# Designing a nanobody against a bacterial DUF4442 protein

The target is a bacterial DUF4442 domain-containing protein: MKPINRLGRMVRLCKKLPQAWQSAALSKLFNGAVKFAGTAGIRIHQADYHQAEMRLGNKKRVQNHIKGVHAAATALLGESVTGLVFGLNVPDDKLPLLKAMDVNYVRRAQGSLKAVASLSEEQIVQIRSAEKGEVEVAVVITDEAGEEPVQARYLWAWVPKKR

The starting nanobody, numbered sequentially along its chain, is: QVQLVESGGGLVQPGGSLRLSCAASGFTFSNSIMTWVRQAPGKGPEWIAVILPSGATVRTDSTKGRFTISRDNAKNTLYLQMTSLKPEDTALYYCAKRDGGNFRNYLKYRGPGTQVTVSS

Predicted complex (target, then binder):
Amino acid sequence: MKPINRLGRMVRLCKKLPQAWQSAALSKLFNGAVKFAGTAGIRIHQADYHQAEMRLGNKKRVQNHIKGVHAAATALLGESVTGLVFGLNVPDDKLPLLKAMDVNYVRRAQGSLKAVASLSEEQIVQIRSAEKGEVEVAVVITDEAGEEPVQARYLWAWVPKKR
Amino acid sequence: QVQLVESGGGLVQPGGSLRLSCAASGFTFSNSIMTWVRQAPGKGPEWIAVILPSGATVRTDSTKGRFTISRDNAKNTLYLQMTSLKPEDTALYYCAKRDGGNFRNYLKYRGPGTQVTVSS
Repeated sequence: MKPINRLGRMVRLCKKLPQAWQSAALSKLFNGAVKFAGTAGIRIHQADYHQAEMRLGNKKRVQNHIKGVHAAATALLGESVTGLVFGLNVPDDKLPLLKAMDVNYVRRAQGSLKAVASLSEEQIVQIRSAEKGEVEVAVVITDEAGEEPVQARYLWAWVPKKR
Repeated sequence: QVQLVESGGGLVQPGGSLRLSCAASGFTFSNSIMTWVRQAPGKGPEWIAVILPSGATVRTDSTKGRFTISRDNAKNTLYLQMTSLKPEDTALYYCAKRDGGNFRNYLKYRGPGTQVTVSS
């Protein structure tokens, strides 16, 4: 994995650790930079330039009134995982910004959640080469029953930083 | 227009294997989330596996790792490799594209399906 930005360099360093330690190191890195994800207890299972996987435990601090994962925490999980794989591809002279998210809650989530996000090669080339733009980052969110309780779309943009 | 055409179904004995294929056209296959869904007689549709543009997969636990979804973006083709087939796997198998514009119609774009029958 050849890093193109600071986030990618830090991820590469985490991946040099023994495999048993990598998830914890990646999670500490991400949650240190994205405090809200840290507050929710989001954990990174895997990350590279093409894909990322995160987990969100069904703990009291993220539960709704019926002891399921709160709708807002579910949306944060999707934002976090899509933002991670997107951010790994954004050059250091560009600012990544969430432009829009559209979240549809189609059934009650059962237990903890897992989210997987990915970019295509075409999208990666676009992010790395264009001065500005936007891409929808593919994401799938599943629960412990193996179902998709949430269907969501996340539109990420990159723009030049000011001088 | 989106077109999806499944093939590779048939009659197999328990313990057998099949490889399903889905030829896709009319959309940018490489950017799409693709899925296999099955529907057994008298039951609702059941998703089996999802594959993201990167090749990352998410699978239902009900198949216990016996089914592997894959894609060939150069050929616009989605695959489902099924092994250790059981009578309960008997169903009509559909290839589907996720609808990027309407979440409630996530099976809007699917093929006619290919029948898999597992019987002695």

Every structure and every effect on binding here is a computational prediction, not a measurement.

## Design 1

What happens to binding if we go with P53L, S54G and G100V?

Prediction: Binding gets much weaker. In the starting binder, Pro53 rests against target Ser120 and Ala138, Ser54 hydrogen-bonds to target Gln51 and Ser118, and the Gly100 backbone bonds to target Arg153. The variant cannot be placed reliably, and no single replacement can be blamed. The start remains the working design.

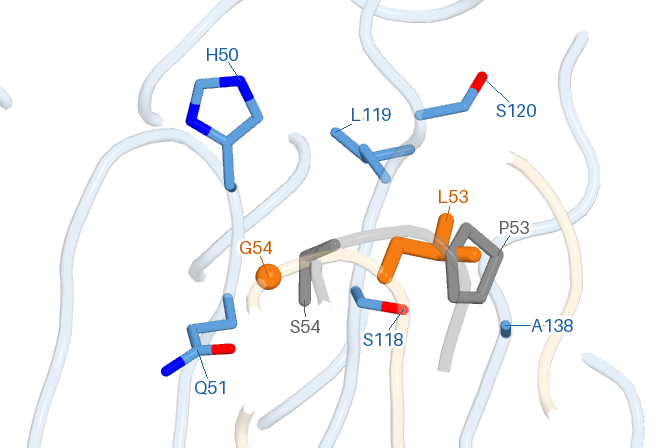
P53L and S54G near target Gln51, Ser118 and Ser120, with old side chains gray, new ones orange and target residues blue. Each close-up shows one of several predicted models, with close polar atoms joined by dashes; the text counts only contacts that most of the models share.

## Design 2

Is A56Y an upgrade over the working design?

Prediction: Yes, it's an upgrade. In CDR2, Ala56 touches only target Gln51. Tyrosine keeps that contact, reaches target Val116 and hydrogen-bonds to target Lys114. Its ring and hydroxyl probably suit this partly greasy, partly polar surface well enough to outweigh some packing lost elsewhere, on target His50 and Val140. A56Y is carried forward.

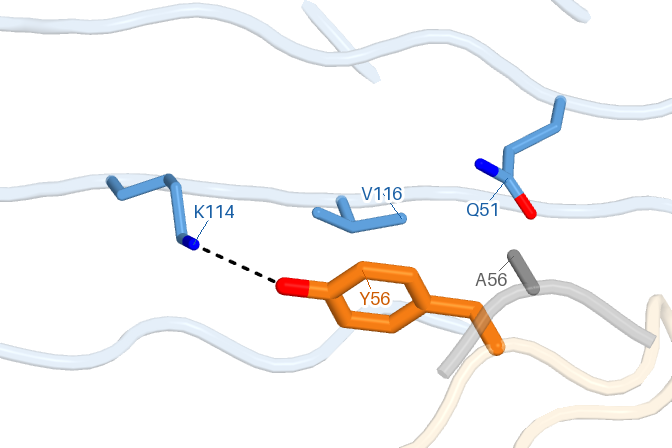
A56Y beside target Gln51, Lys114 and Val116.

## Design 3

In terms of binding, is P53T an improvement or a regression?

Prediction: A regression. Threonine adds hydrogen bonds to target Ser118 and the Ser120 backbone, but gives up proline's contact with target Ala138. Binder Phe103 also leaves target Asn104, though other contacts appear. The new bonds may not repay the loss of proline's rigidity and nonpolar fit, so Pro53 stays.

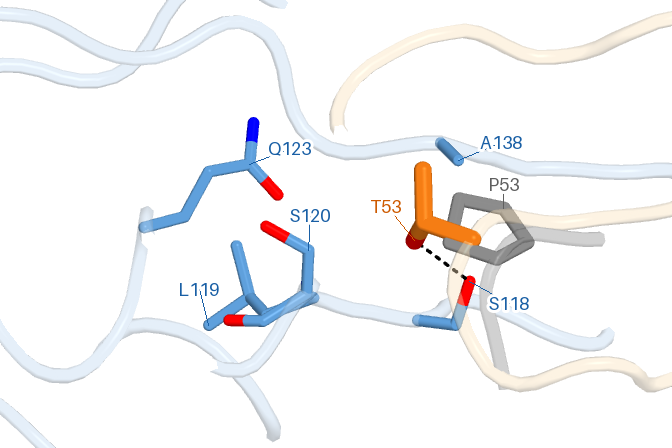
P53T with target Ser118, Ser120 and Ala138.

## Design 4

Is the variant with Y56S and Y106R worse at binding than the working design?

Prediction: Yes, far worse. No dependable binding position emerges. Serine is probably too short to span target Gln51, Lys114 and Val116, while arginine puts a flexible, charged chain where a ring lies against target Gln151. Either could be responsible, and both tyrosines stay.

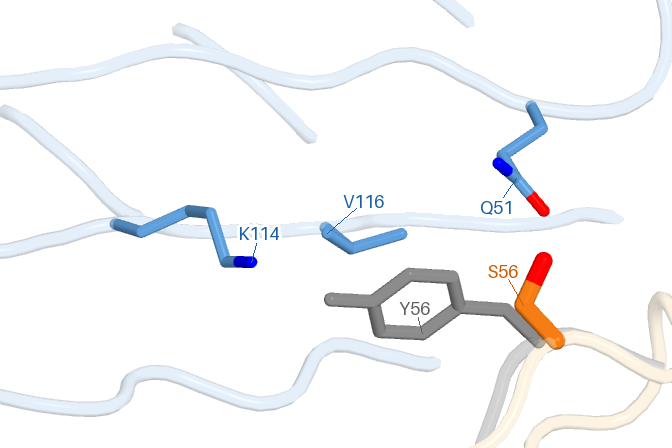
Y56S laid onto the earlier pose, by target Gln51, Lys114 and Val116.

## Design 5

Are L52F and F103D tolerated without loss of affinity?

Prediction: No, much affinity is lost. Binder Leu52 fits against target Val116, Ser118 and Val140, and binder Phe103 covers a patch that includes target Asp102. The variant's placement is uncertain, but a larger ring could crowd the first site, and an aspartate could be repelled at the second. Neither is kept.

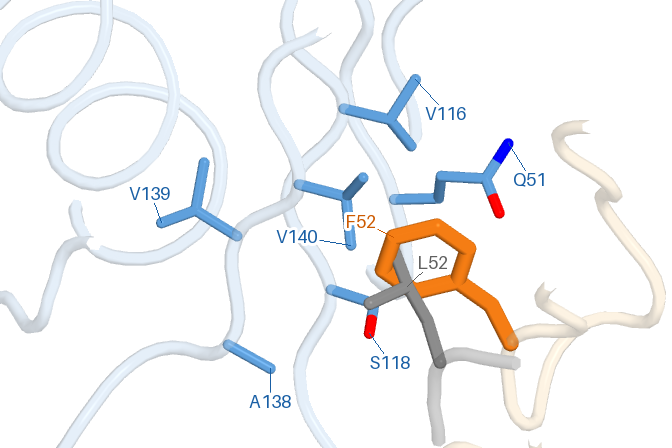
L52F among target Val116, Ser118 and Val140.

## Design 6

Are G101R and F103I together an upgrade for binding?

Prediction: Yes, they are. In CDR3, Ile103 keeps phenylalanine's contacts with target Asp102 and Asn104, gains Val103, and leaves Ala152 and Arg153. Binder residue 101 only grazes target Arg153, before and after. These contacts do not reveal which replacement helps, and both join the working design.

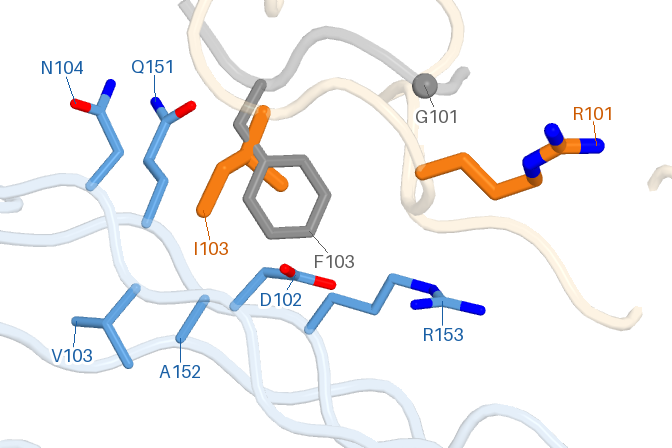
F103I and G101R near target Asp102, Val103, Asn104 and Arg153.

## Design 7

How does binding respond to S54G, R101G and I103F?

Prediction: It gets much weaker. Binder Gly54 keeps the backbone hydrogen bond to target Ser118 but has no hydroxyl for target Gln51. The restored Phe103 touches only target Asp102 and Arg153, and binder Gly101 barely reaches the latter. Losing the serine plausibly matters, but the previous gain is undone at the same time. The working design stands.

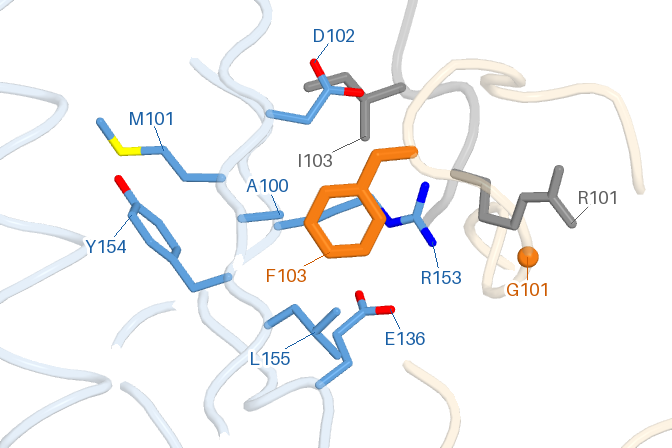
I103F and R101G near target Asp102 and Arg153, with the old binder laid onto the new pose.

## Design 8

Is I33P an improvement or a regression over the working design?

Prediction: A large regression. Either residue at this CDR1 position touches target Ala138, and the variant even gains packing elsewhere, so the contacts do not explain the result. Proline may strain the local backbone. The binder keeps Ile33.

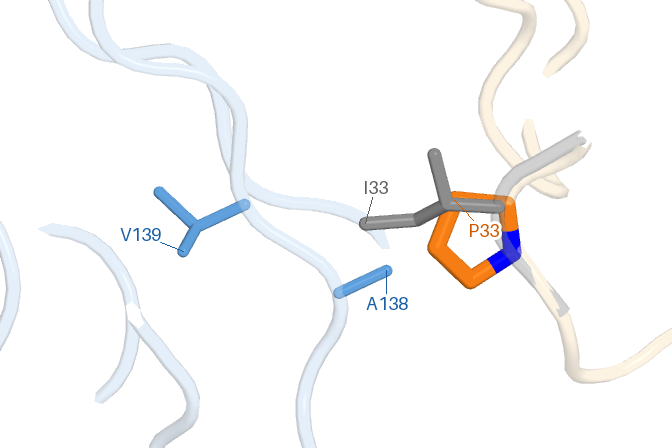
I33P beside target Ala138 and Val139.

## Design 9

Do L52W, P53L and Y106N make a worse binder?

Prediction: Yes, a far worse one, with no trustworthy arrangement on the target. Two neighbouring CDR2 side chains grow, possibly overfilling the space over target Val116, Ala138 and Val140. The ring against target Gln151 also disappears. These effects cannot be separated, and all three replacements are dropped.

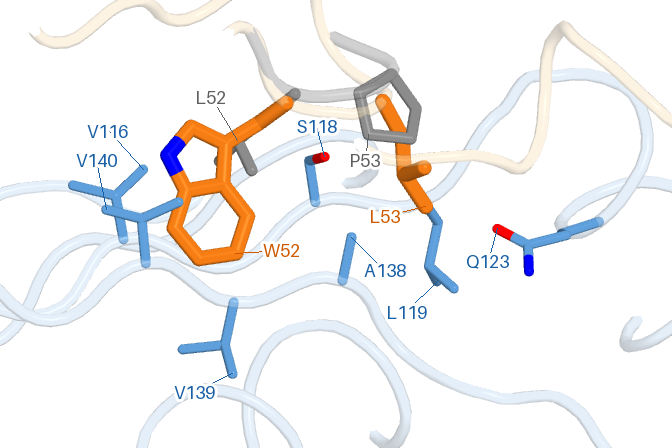
L52W and P53L laid onto the earlier pose, near target Val116, Ala138 and Val140.

## Design 10

Can the binder take Y56W and R98Y without losing affinity?

Prediction: No, affinity falls sharply. In the working design, Tyr56 hydrogen-bonds to target Lys114 and Arg98 forms a salt bridge with target Glu148. The variant sits elsewhere, with Trp56 against target Ala25 and Lys28, and Tyr98 against target Pro18 and Trp21. Removing two polar anchors may cost it the original site. It is set aside.

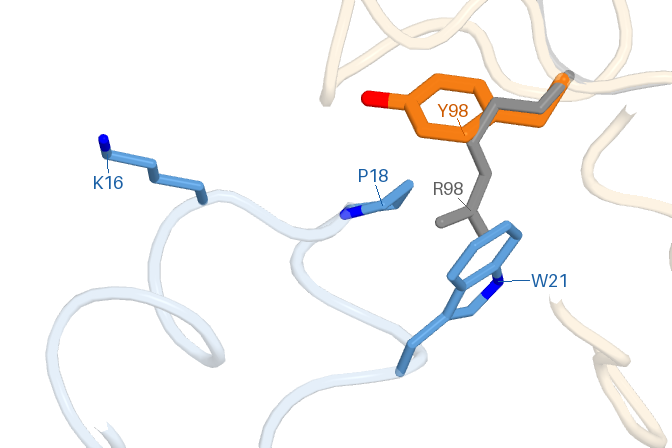
R98Y near target Lys16, Pro18 and Trp21, with the old binder laid onto the new pose.

## Design 11

What happens to binding if we go with I103T?

Prediction: Nothing really; it's roughly unchanged. Threonine still touches target Asp102, and trades target Val103 and Asn104 for Gln151 and Ala152. This fairly polar patch seems to accept either branched, uncharged side chain. The working design keeps Ile103.

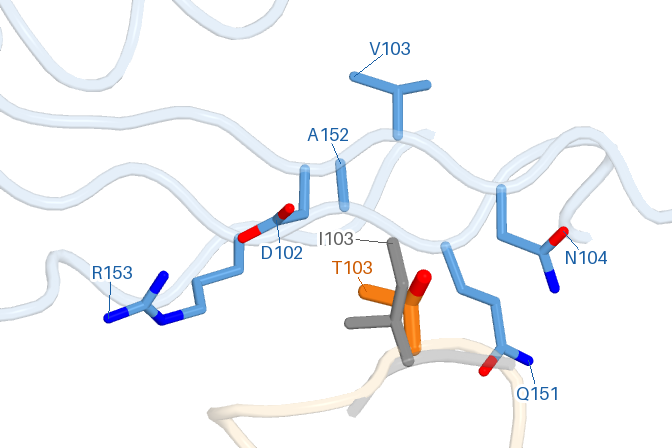
I103T with target Asp102, Asn104, Gln151 and Ala152.

## Design 12

Is the combination of G100T, I103F and L107Y an upgrade?

Prediction: Yes, it's an upgrade. Binder Thr100 exchanges glycine's backbone bond to target Arg153 for a hydrogen bond to target Glu136, and nestles against both residues. Phe103 holds isoleucine's contacts and extends to target Gln151 and Ala152. Binder residue 107 makes no lasting contact in either form. The broader CDR3 footprint may explain the gain, though no replacement is tested alone. All three are carried forward.

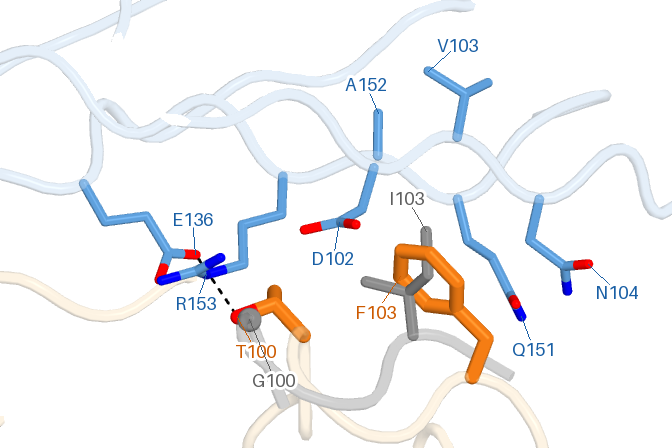
I103F and G100T by target Asp102, Glu136, Gln151 and Arg153.

## Design 13

For binding, is L52G with Y106V an improvement or a regression?

Prediction: A large regression. The variant finds no convincing fit. Glycine removes the leucine side chain that covers target Val116, Ala117, Ser118 and Val140, and valine may fall short of target Gln151. Lost packing at either site is a likely cause, and neither replacement is kept.

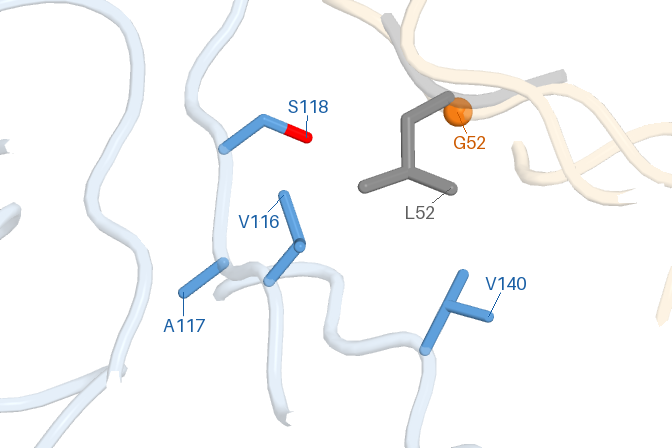
L52G over target Val116, Ala117, Ser118 and Val140.

## Design 14

Is the variant with N31H and Y106A worse at binding?

Prediction: Yes, worse. In CDR1, His31 preserves asparagine's hydrogen bond to target Ser120 and its contact with target Gln123. Binder Ala106, however, no longer holds target Gln151, and binder Phe103 slips off target Val103. This points to the missing tyrosine, without clearing histidine. The working design is unchanged.

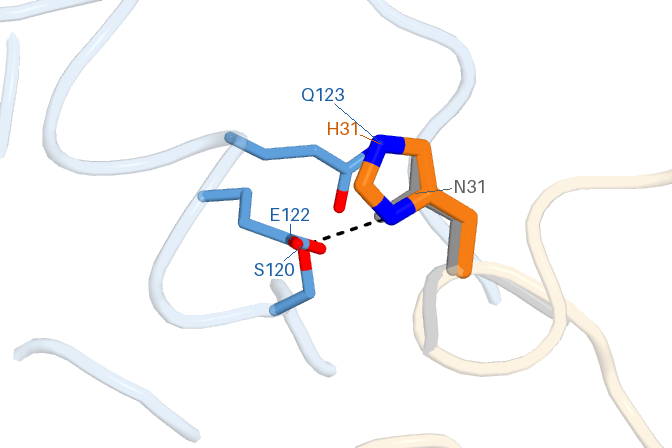
N31H beside target Ser120, Glu122 and Gln123.

## Design 15

Is R98L tolerated without loss of affinity?

Prediction: No, the loss is large. Leucine cannot reproduce the salt bridge from binder Arg98 to target Glu148, and the complex is no longer modelled with confidence. As the only change, it suggests that this charge pair anchors CDR3. Arg98 stays.

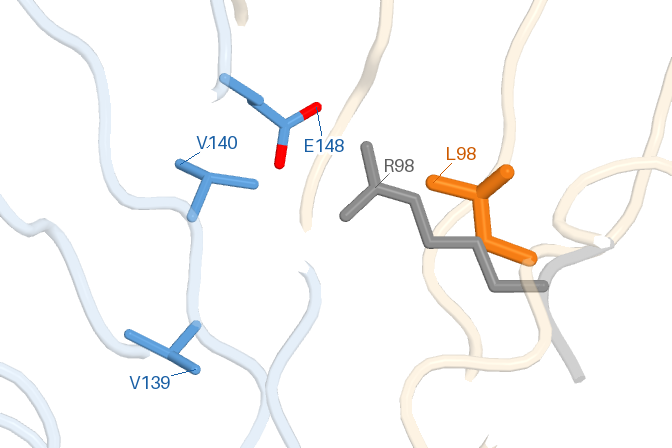
R98L laid onto the earlier pose, near target Val140 and Glu148.

## Design 16

What do S30T, R98K and Y106F do to binding?

Prediction: They weaken it greatly. Binder Thr30 keeps the hydrogen bond to target Glu122, Lys98 keeps the salt bridge and adds a bond to target Gln151, and Phe106 spreads from that glutamine to target Asn104 and Val106. These contacts do not explain the drop. Binder Thr100, though, loses target Glu136 and Arg153 and touches Ala152 instead, suggesting an unfavorable shift of CDR3. None is adopted.

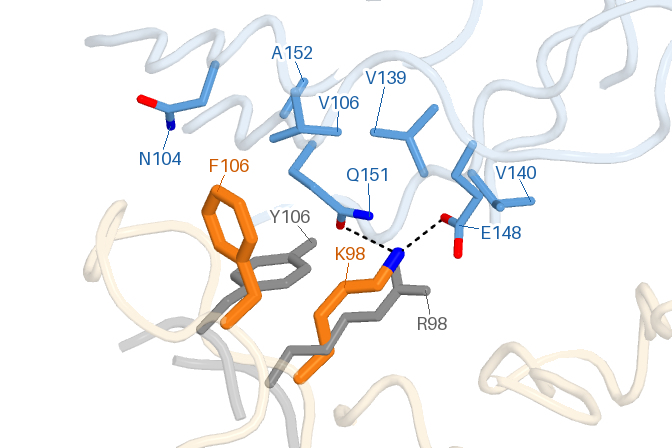
R98K and Y106F near target Asn104, Val106, Glu148 and Gln151.

## Design 17

Is Y56Q with R101W an upgrade over the working design?

Prediction: No, it's a steep downgrade, with no reliable placement. Glutamine lacks the ring that lies against target Gln51 and Val116. Tryptophan removes the like-charge pairing of binder Arg101 with target Arg153, but may be too bulky there. Either could be at fault, and both are discarded.

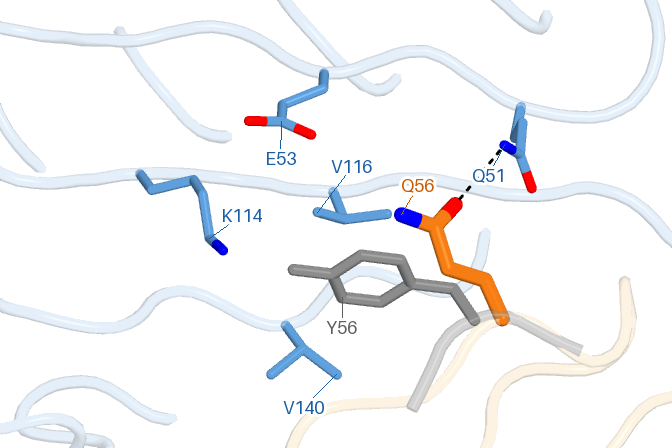
Y56Q with target Gln51, Lys114 and Val116.

## The best design

Design 12 is best overall and is predicted to bind far better than the start, with a confidently modelled interface. It carries A56Y, G100T, G101R and L107Y, with position 103 back to phenylalanine.

Its sequence is: QVQLVESGGGLVQPGGSLRLSCAASGFTFSNSIMTWVRQAPGKGPEWIAVILPSGYTVRTDSTKGRFTISRDNAKNTLYLQMTSLKPEDTALYYCAKRDTRNFRNYYKYRGPGTQVTVSS

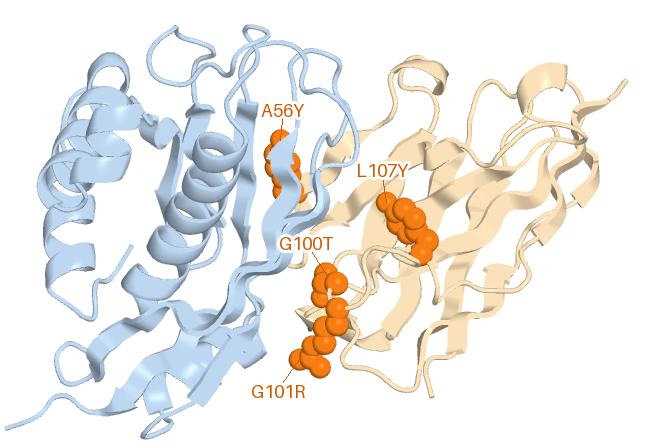
The final complex, with the target pale blue, the binder pale orange and side chains that differ from the start as orange spheres.

## What does this target want from a binder?

In CDR2, the predictions favor Leu52 and Pro53 for compact nonpolar packing around target Val116, Ala138 and Val140, Ser54 for a hydrogen bond to target Gln51, and Tyr56 for a ring whose hydroxyl can reach target Lys114. CDR1 adds polar contacts with target Ser120 and Glu122.

In CDR3, they favor Arg98 opposite target Glu148 and Tyr106 against target Gln151. Binder position 103 accepts phenylalanine, isoleucine or threonine, depending on its neighbours. Support for the binder's Thr100, Arg101 and Tyr107, as for Leu52, Ser54 and Tyr106, comes only from combined replacements.

The predictions disfavor leucine at binder position 98, proline at 33 and threonine at 53. Less certainly, they argue against resizing Leu52, replacing Tyr56 or Tyr106, or placing an acid near target Asp102. Extra contacts alone do not ensure better predicted binding.